# Side-chain substitutions in a minibinder against a t-SNARE coiled-coil homology domain

A helical surface poses an awkward chemical problem: its nonpolar side chains lie in narrow strips among polar and charged groups, so a binder must cover the former without burying the latter unpaired. The target here is a t-SNARE coiled-coil homology domain-containing protein from unclassified Deltaproteobacteria, and the binder has 87 residues in three helices. All structures and binding effects come from computation rather than measurement.

Target sequence: MSDARNLIGQTKKEIDALKLREKSDRTDVILTDIAKKTTTITNNLQDTAENLRIASENMQRLSDSLNRDPSQLIFSKPAPPRKPME

Starting binder: MSALERLREAIRKLLEMAVEESRDLPPEARRIVLALVAGFILSLVDAHHREMLEKYGGLPEGKRMIEDVARASREFVEELYEEIKRR

Here is the predicted structure of the unmutated complex.
């Protein structure tokens, strides 16, 4: 959460700097374009969300295996045979 | 490539896209786009963290691993944001 507050503060600083450098009508055009570009880019969050789910799911499966039967680390059944020849 | 490495590269792609798509804007505006995209990624990480805690947070090891993924994700965003901002 502190990271989001830092980004908000940085955004405010950059908006202030933009207003000092640009005329007010040009600032409005630039802010509108910022919003459009940000929206377009954030429509591409799907890959990030999917990779986040995969990372979490892989770690949860390992935790579930250890919690259900920690003795498998010591007394595990023989490894399954390799896949049948195809 | 591990799932965490794939996540890091997905985050990098979005942040690089933020700079690439805003190349026609003044430097201050490009940094705003970059910061906003980073903020949305952090919001996604936070929402996912809450969802995983609701589903799997009842087990101590599950909770720990969920927190580890969230921490790694936030660190990726921070590191990549600062790296790309300095370009």
């Amino acid at each position: 959460m502190s990271d989001a507050r830092n980004l908000i503060g940085q955004t405010k600083k950059e908006i202030d700097a933009l207003k000092l450098r640009e005329k007010s009508d040009r600032t409005d055009v630039i802010l509108t374009d910022i919003a459009k570009k940000t929206t377009t880019i954030t429509n591409n969050l799907q890959d990030t969300a999917e990779n986040l789910r995969i990372a979490s799911e892989n770690m949860q499966r390992l935790s579930d295996s250890l919690n259900r039967d920690p003795s498998q680390l010591i007394f595990s059944k023989p490894a399954p045979p390799r896949k049948p020849m195809e | 490539m591990s799932a965490l490495e794939r996540l890091r590269e997905a985050i990098r792609k979005l942040l690089e896209m933020a700079v690439e798509e805003s190349r026609d804007l003044p430097p201050e505006a490009r940094r705003i786009v970059l910061a906003l995209v980073a903020g949305f990624i952090l919001s996604l990480v936070d929402a996912h963290h809450r969802e995983m805690l609701e589903k799997y947070g009842g087990l101590p090891e599950g909770k720990r691993m969920i927190e580890d993924v969230a921490r790694a994700s936030r660190e990726f965003v921070e590191e990549l944001y600062e790296e790309i901002k300095r370009r």

Each mutant is compared with the parent sequence, the best design up to that point. Residues belong to the binder unless assigned to the target.

## A3G and A35E

A3, in helix 1, rests against target I54 and A55; A35, in helix 2, grazes target L7 and T11. The mutant is a far poorer predicted binder and cannot be placed reliably. Glycine may loosen the helix, while glutamate may put charge against a leucine.

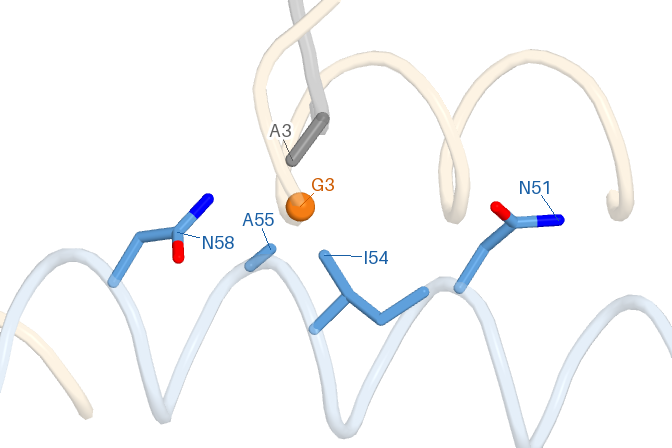
A3G overlaid on the parent's pose near target I54 and A55, with the old side chain gray, the new orange and target residues blue. Dashes in these pictures mark polar contacts in a single prediction; some don't hold up in repeat predictions, and the text doesn't count them.

## E78G and Y81I

In helix 3, E78 lies near the like-charged target D3, and Y81 contacts target L7. Predicted binding is greatly reduced, and no dependable pose emerges. Losing the aromatic ring or weakening the helix could outweigh any relief of repulsion.

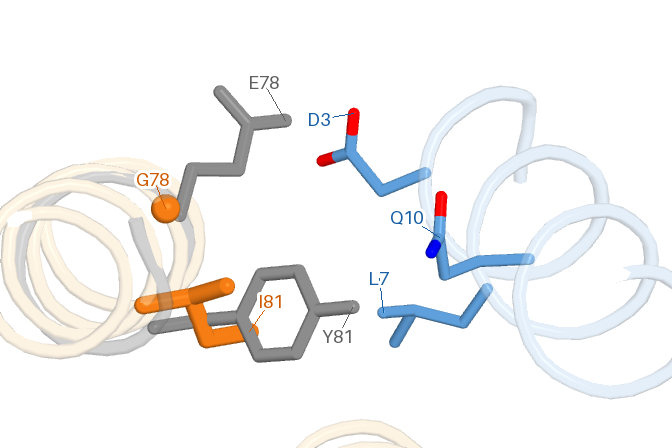
E78G and Y81I overlaid on the parent's pose near target D3, L7 and Q10.

## M65L and V69F

Also in helix 3, M65 meets target M59, L62 and S63, and V69 meets target A55 and M59. The pair is predicted to be deleterious, and the binding mode becomes uncertain. Both replacements are nonpolar, which suggests a problem of shape.

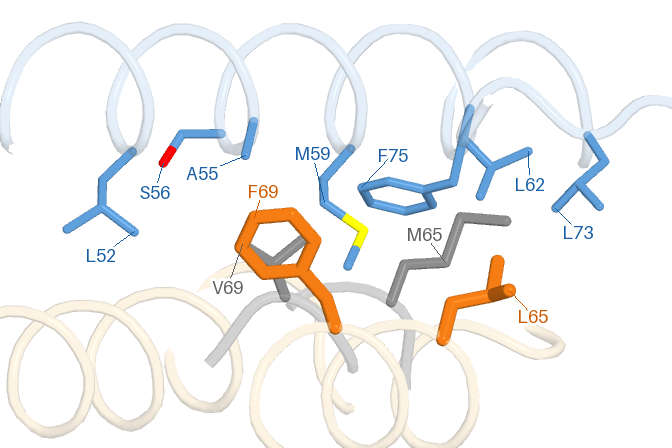
M65L and V69F with target A55, M59 and L62.

## E28P and I32M

Early in helix 2, E28 touches target A17 and L18 and pairs with target R21, while I32 contacts target E14, I15 and I34. This mutant is a much poorer predicted binder, without a trustworthy pose. Proline cannot form the salt bridge, and methionine may fit less snugly.

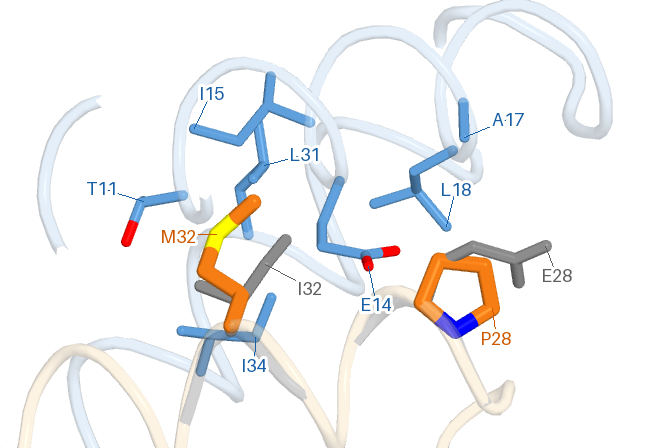
E28P and I32M overlaid on the parent's pose near target I15, A17, L18 and I34.

## L59R and E78D

Loop residue L59 only brushes target N67, and E78 neighbors target D3. Predicted binding is improved, and this mutant becomes the parent sequence. R59 forms a salt bridge with target D64, D78 hydrogen-bonds to target S2, and the G62 backbone bonds to target Q60. Added polar pairing at the interface's edges probably helps, although neither substitution is isolated.

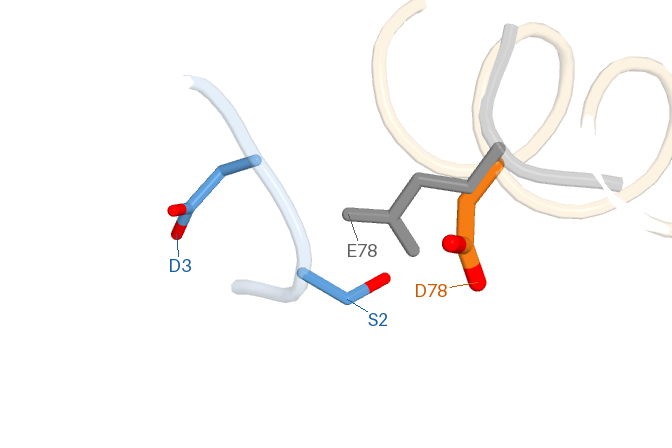
E78D with target S2 and D3.

## A3V, L14F and I32V

A3 contacts target I54 and A55, L14 in helix 1 contacts target N44 and L45, and I32 reaches target T11, E14, I15 and I34. The combination is predicted to be strongly deleterious. V3 shifts to target M59, F14 adds target T48, and V32 loses target T11. Contacts made by L7, A10 and M17 also disappear, suggesting that the extra bulk displaces helix 1, despite gains along helix 2.

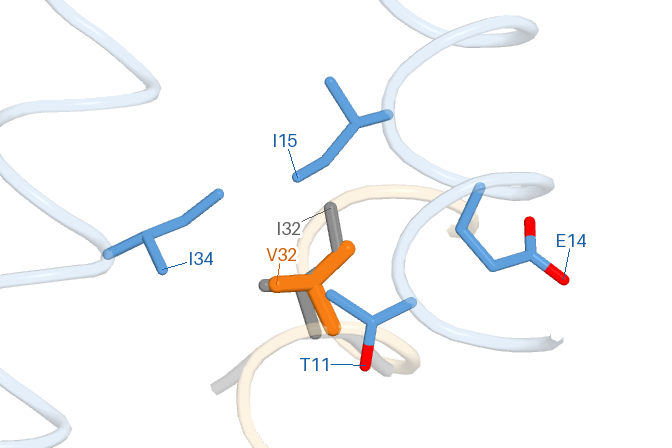
I32V with target T11, E14, I15 and I34.

## L14V, R31E and I32L

L14 lies against target N44 and L45; in helix 2, R31 forms a salt bridge with target E14, which I32 also touches. Predicted binding is sharply reduced, leaving no credible pose. Turning an ion pair into two neighboring acids is a plausible cause, though either nonpolar substitution may contribute.

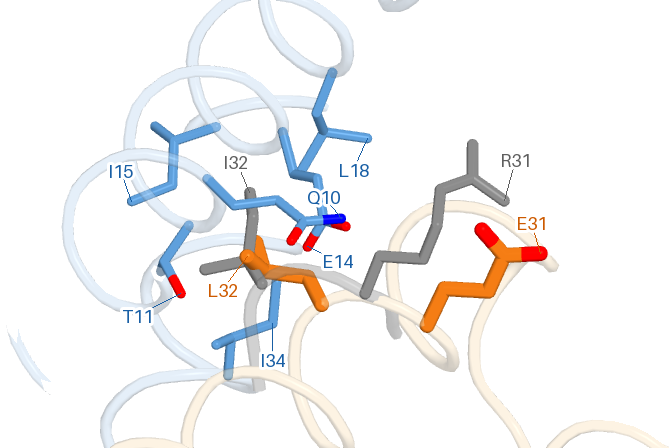
R31E and I32L with target E14, I15 and I34.

## D24W, L36F and L44M

Loop residue D24 pairs with target K37 near target D33. In helix 2, L36 contacts target T38, and L44 contacts target T48, A49 and L52. The result is a far poorer predicted binder whose placement is unresolved. The missing salt bridge and crowding by aromatic rings are both possible explanations.

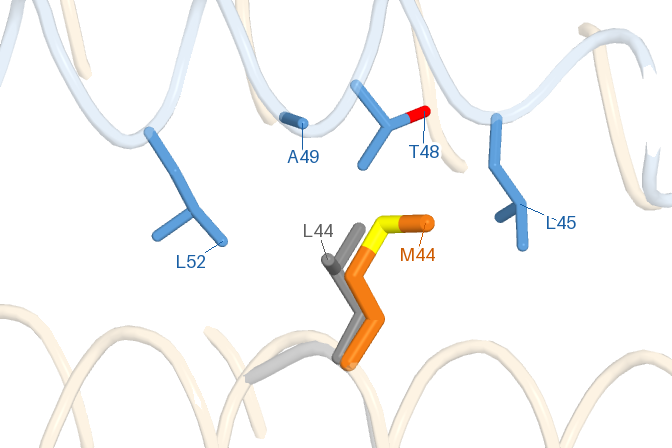
L44M overlaid on the parent's pose near target T48, A49 and L52.

## D24N and K85L

D24 supplies the salt bridge to target K37, whereas K85, late in helix 3, skims target Q10. Together these substitutions are predicted to be highly deleterious. N24 scarcely reaches the lysine, L85 makes no lasting contact, and the G62 hydrogen bond is lost. The charge at position 24 therefore seems useful despite nearby target D33, though K85L may share responsibility.

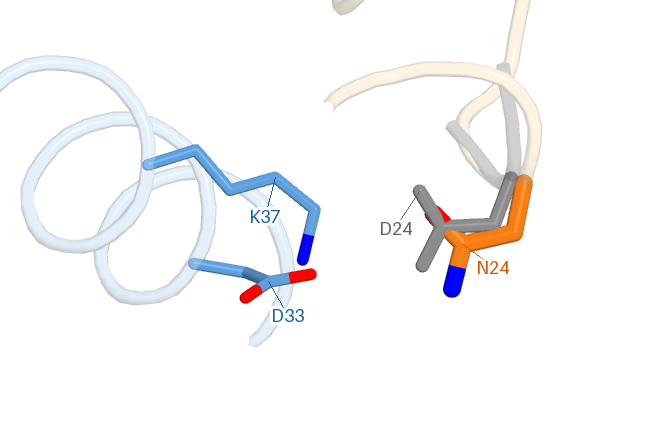
D24N with target D33 and K37.

## L14F and V37A

L14 meets target N44 and L45, and V37, in helix 2, meets target I41. Predicted binding is greatly reduced, and the pose is unreliable. Both mutants containing F14 fare badly, hinting that the ring is too large here.

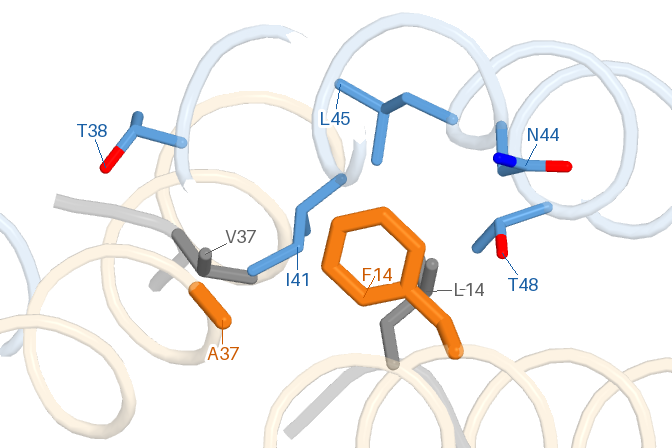
L14F and V37A with target I41, N44 and L45.

## A3S, G39I and F40H

A3 touches target I54 and A55; in helix 2, G39 just approaches target L7, and F40 covers target T38 and T42. The mutant is a better predicted binder and becomes the parent sequence. S3 keeps alanine's contacts, H40 retains only target T42, and I39 engages target L7 and I8. A35 and L36 also settle against target T11, while P26 and E28 lose some packing. Filling the space left by glycine may drive the gain.

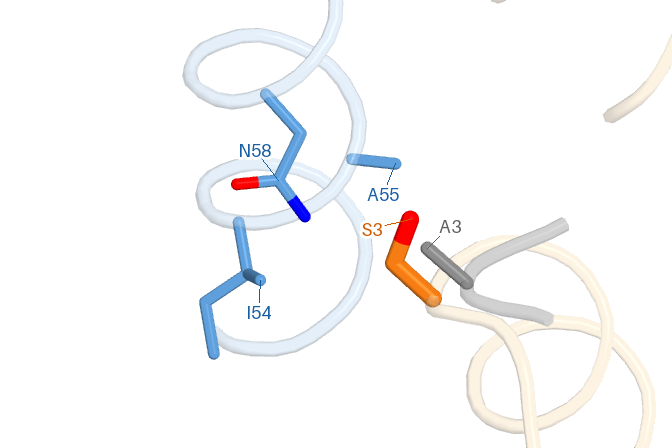
A3S with target I54, A55 and N58.

## S3A, M65V and V69W

S3 contacts target I54 and A55, M65 spans target M59, L62 and S63, and V69 touches target M59. Predicted binding is markedly reduced. A3 has no stable contact, V65 only grazes target M59, and W69 remains against it. Since earlier parents accommodate A3, reshaping helix 3 is the likelier cause.

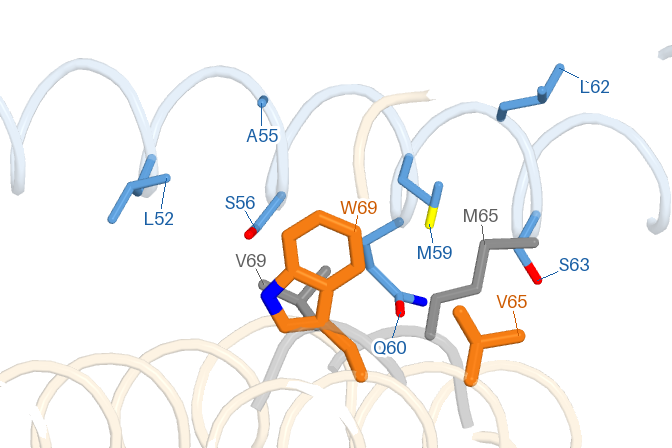
M65V and V69W with target M59, L62 and S63.

## A35L and E61G

A35 now rests against target L7 and T11, while loop residue E61 lightly touches target S63 and N67. The pair is predicted to be beneficial and is carried into the parent sequence. L35 additionally reaches target Q10, P26 and E28 recover packing, and G61 remains marginal. Leucine plausibly covers this patch more fully, although glycine may also ease the loop.

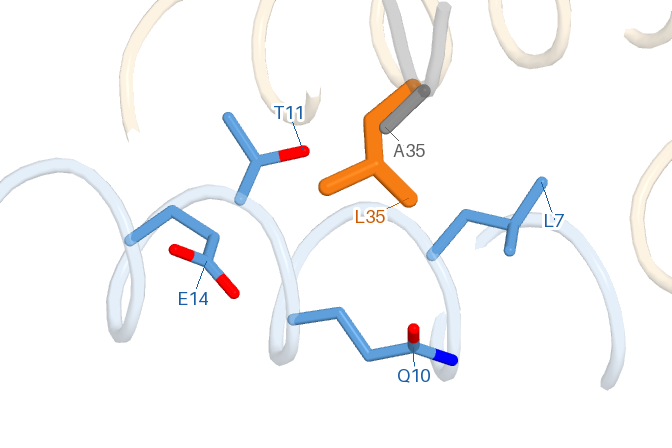
A35L with target L7, Q10 and T11.

## E21V and V45I

E21, in helix 1, contacts target I41 and makes a backbone hydrogen bond to target K37; V45, in helix 2, grazes target L52. Predicted binding is essentially unchanged, so the parent stays. V21 lies against both of glutamate's partners, and I45 remains peripheral. Nonpolar contact may compensate for the hydrogen bond.

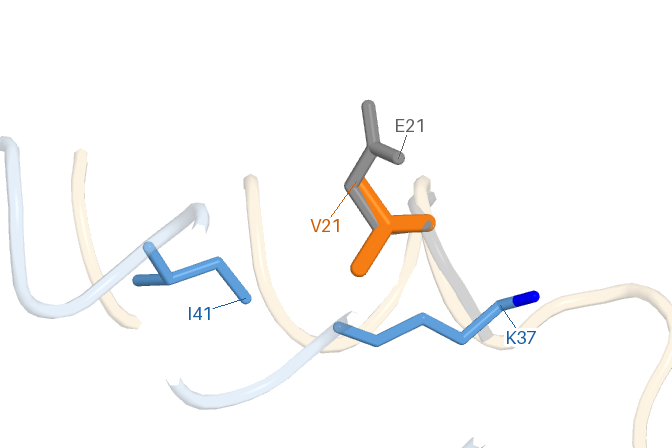
E21V with target K37 and I41.

## L14V, E21V and V45I

The same pair is joined by a substitution at L14, which contacts target N44 and L45. The set is predicted to be neutral and is not retained. V21 and I45 behave as before, and V14 keeps only target L45, so a smaller side chain appears sufficient.

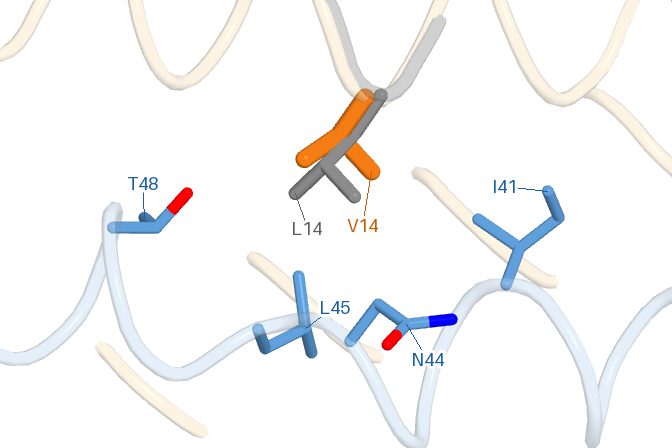
L14V with target N44 and L45.

## L14V and D68E

L14 again starts against target N44 and L45, while D68, in helix 3, has no consistent partner. Predicted binding is about the same, and the parent is kept. V14 holds target L45, and E68 brushes target M59. This tolerance suggests that R31E or I32L caused the earlier loss involving V14, albeit in another parent.

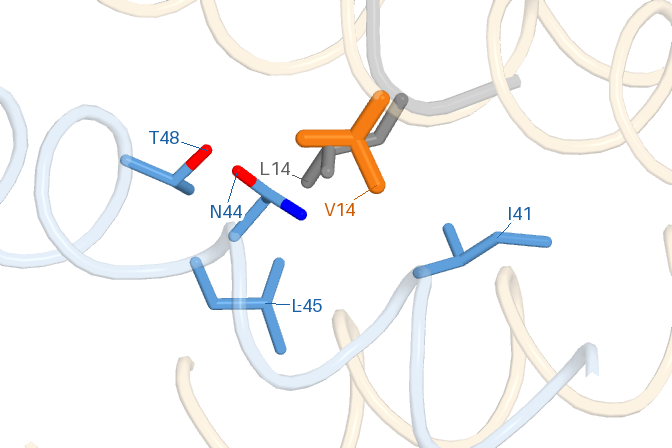
L14V with target I41, N44, L45 and T48.

## A10I, L25I and L35I

A10, in helix 1, contacts target T48; loop residue L25 contacts target D33 and K37; L35 covers target L7, Q10 and T11. This is a much poorer predicted binder. I10 adds target D47 and N51, I25 loses target D33, and I35 keeps leucine's partners. L14, L42 and G62 each lose an interaction, so bulk at position 10 may wedge the helices apart.

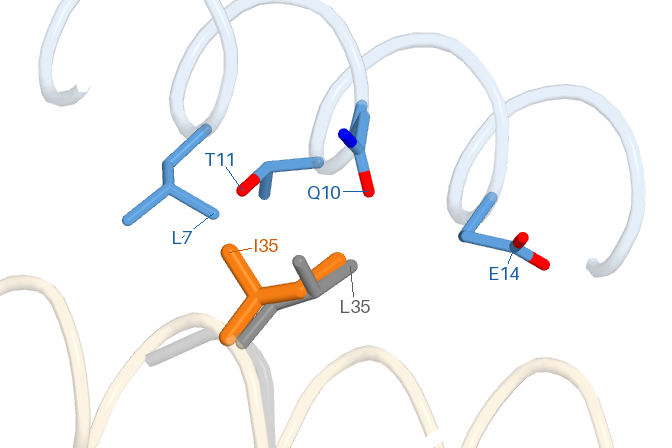
L35I with target L7, Q10 and T11.

## V37A and D68E

V37 contacts target I41, and D68 lacks a regular partner. The effect is predicted to be neutral, leaving the parent in place. A37 still touches target I41, A18 joins it as E21 withdraws, and E68 meets target M59. Local repacking apparently absorbs the smaller side chain, further implicating F14 in the earlier loss with V37A.

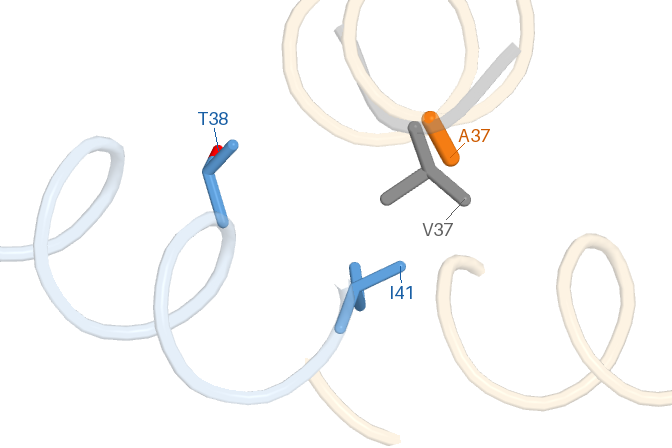
V37A with target T38 and I41.

## The resulting design

The best design carries A3S, A35L, G39I, F40H, L59R, E61G and E78D. It is a far better predicted binder than the starting sequence, and its interface is modelled with confidence. In this model S3 hydrogen-bonds to target N58, while D78 still lies near target D3.

Final binder: MSSLERLREAIRKLLEMAVEESRDLPPEARRIVLLLVAIHILSLVDAHHREMLEKYGGRPGGKRMIEDVARASREFVDELYEEIKRR

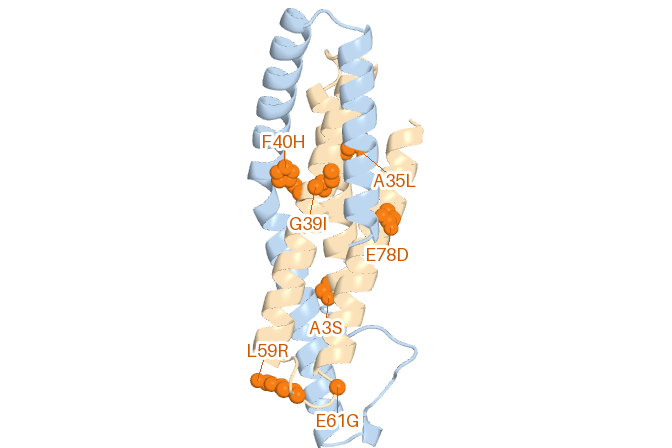
The final complex, with the target pale blue, the binder pale orange and side chains that differ from the start as orange spheres.

## What the target wants from a binder

The predictions favor aliphatic coverage along helix 2: I32 against target I15 and I34, L35 and I39 around target L7, and L36 and L44 along the target's long helix. They also favor keeping M65 and V69 at target M59, and Y81 at target L7. Helix 1 appears to need small residues at positions 3 and 10, and leucine or valine at 14. Positions 21, 37, 45 and 68 tolerate the substitutions tried.

Around this core, the favored designs pair D24, E28, R31 and R59 with target K37, R21, E14 and D64, respectively. Because the substitutions come in groups, individual effects remain inferences. The predictions nevertheless argue against removing these ion pairs, placing an acid at 35, adding glycine or proline to the helices, and introducing aromatic bulk at 14, 36 or 69.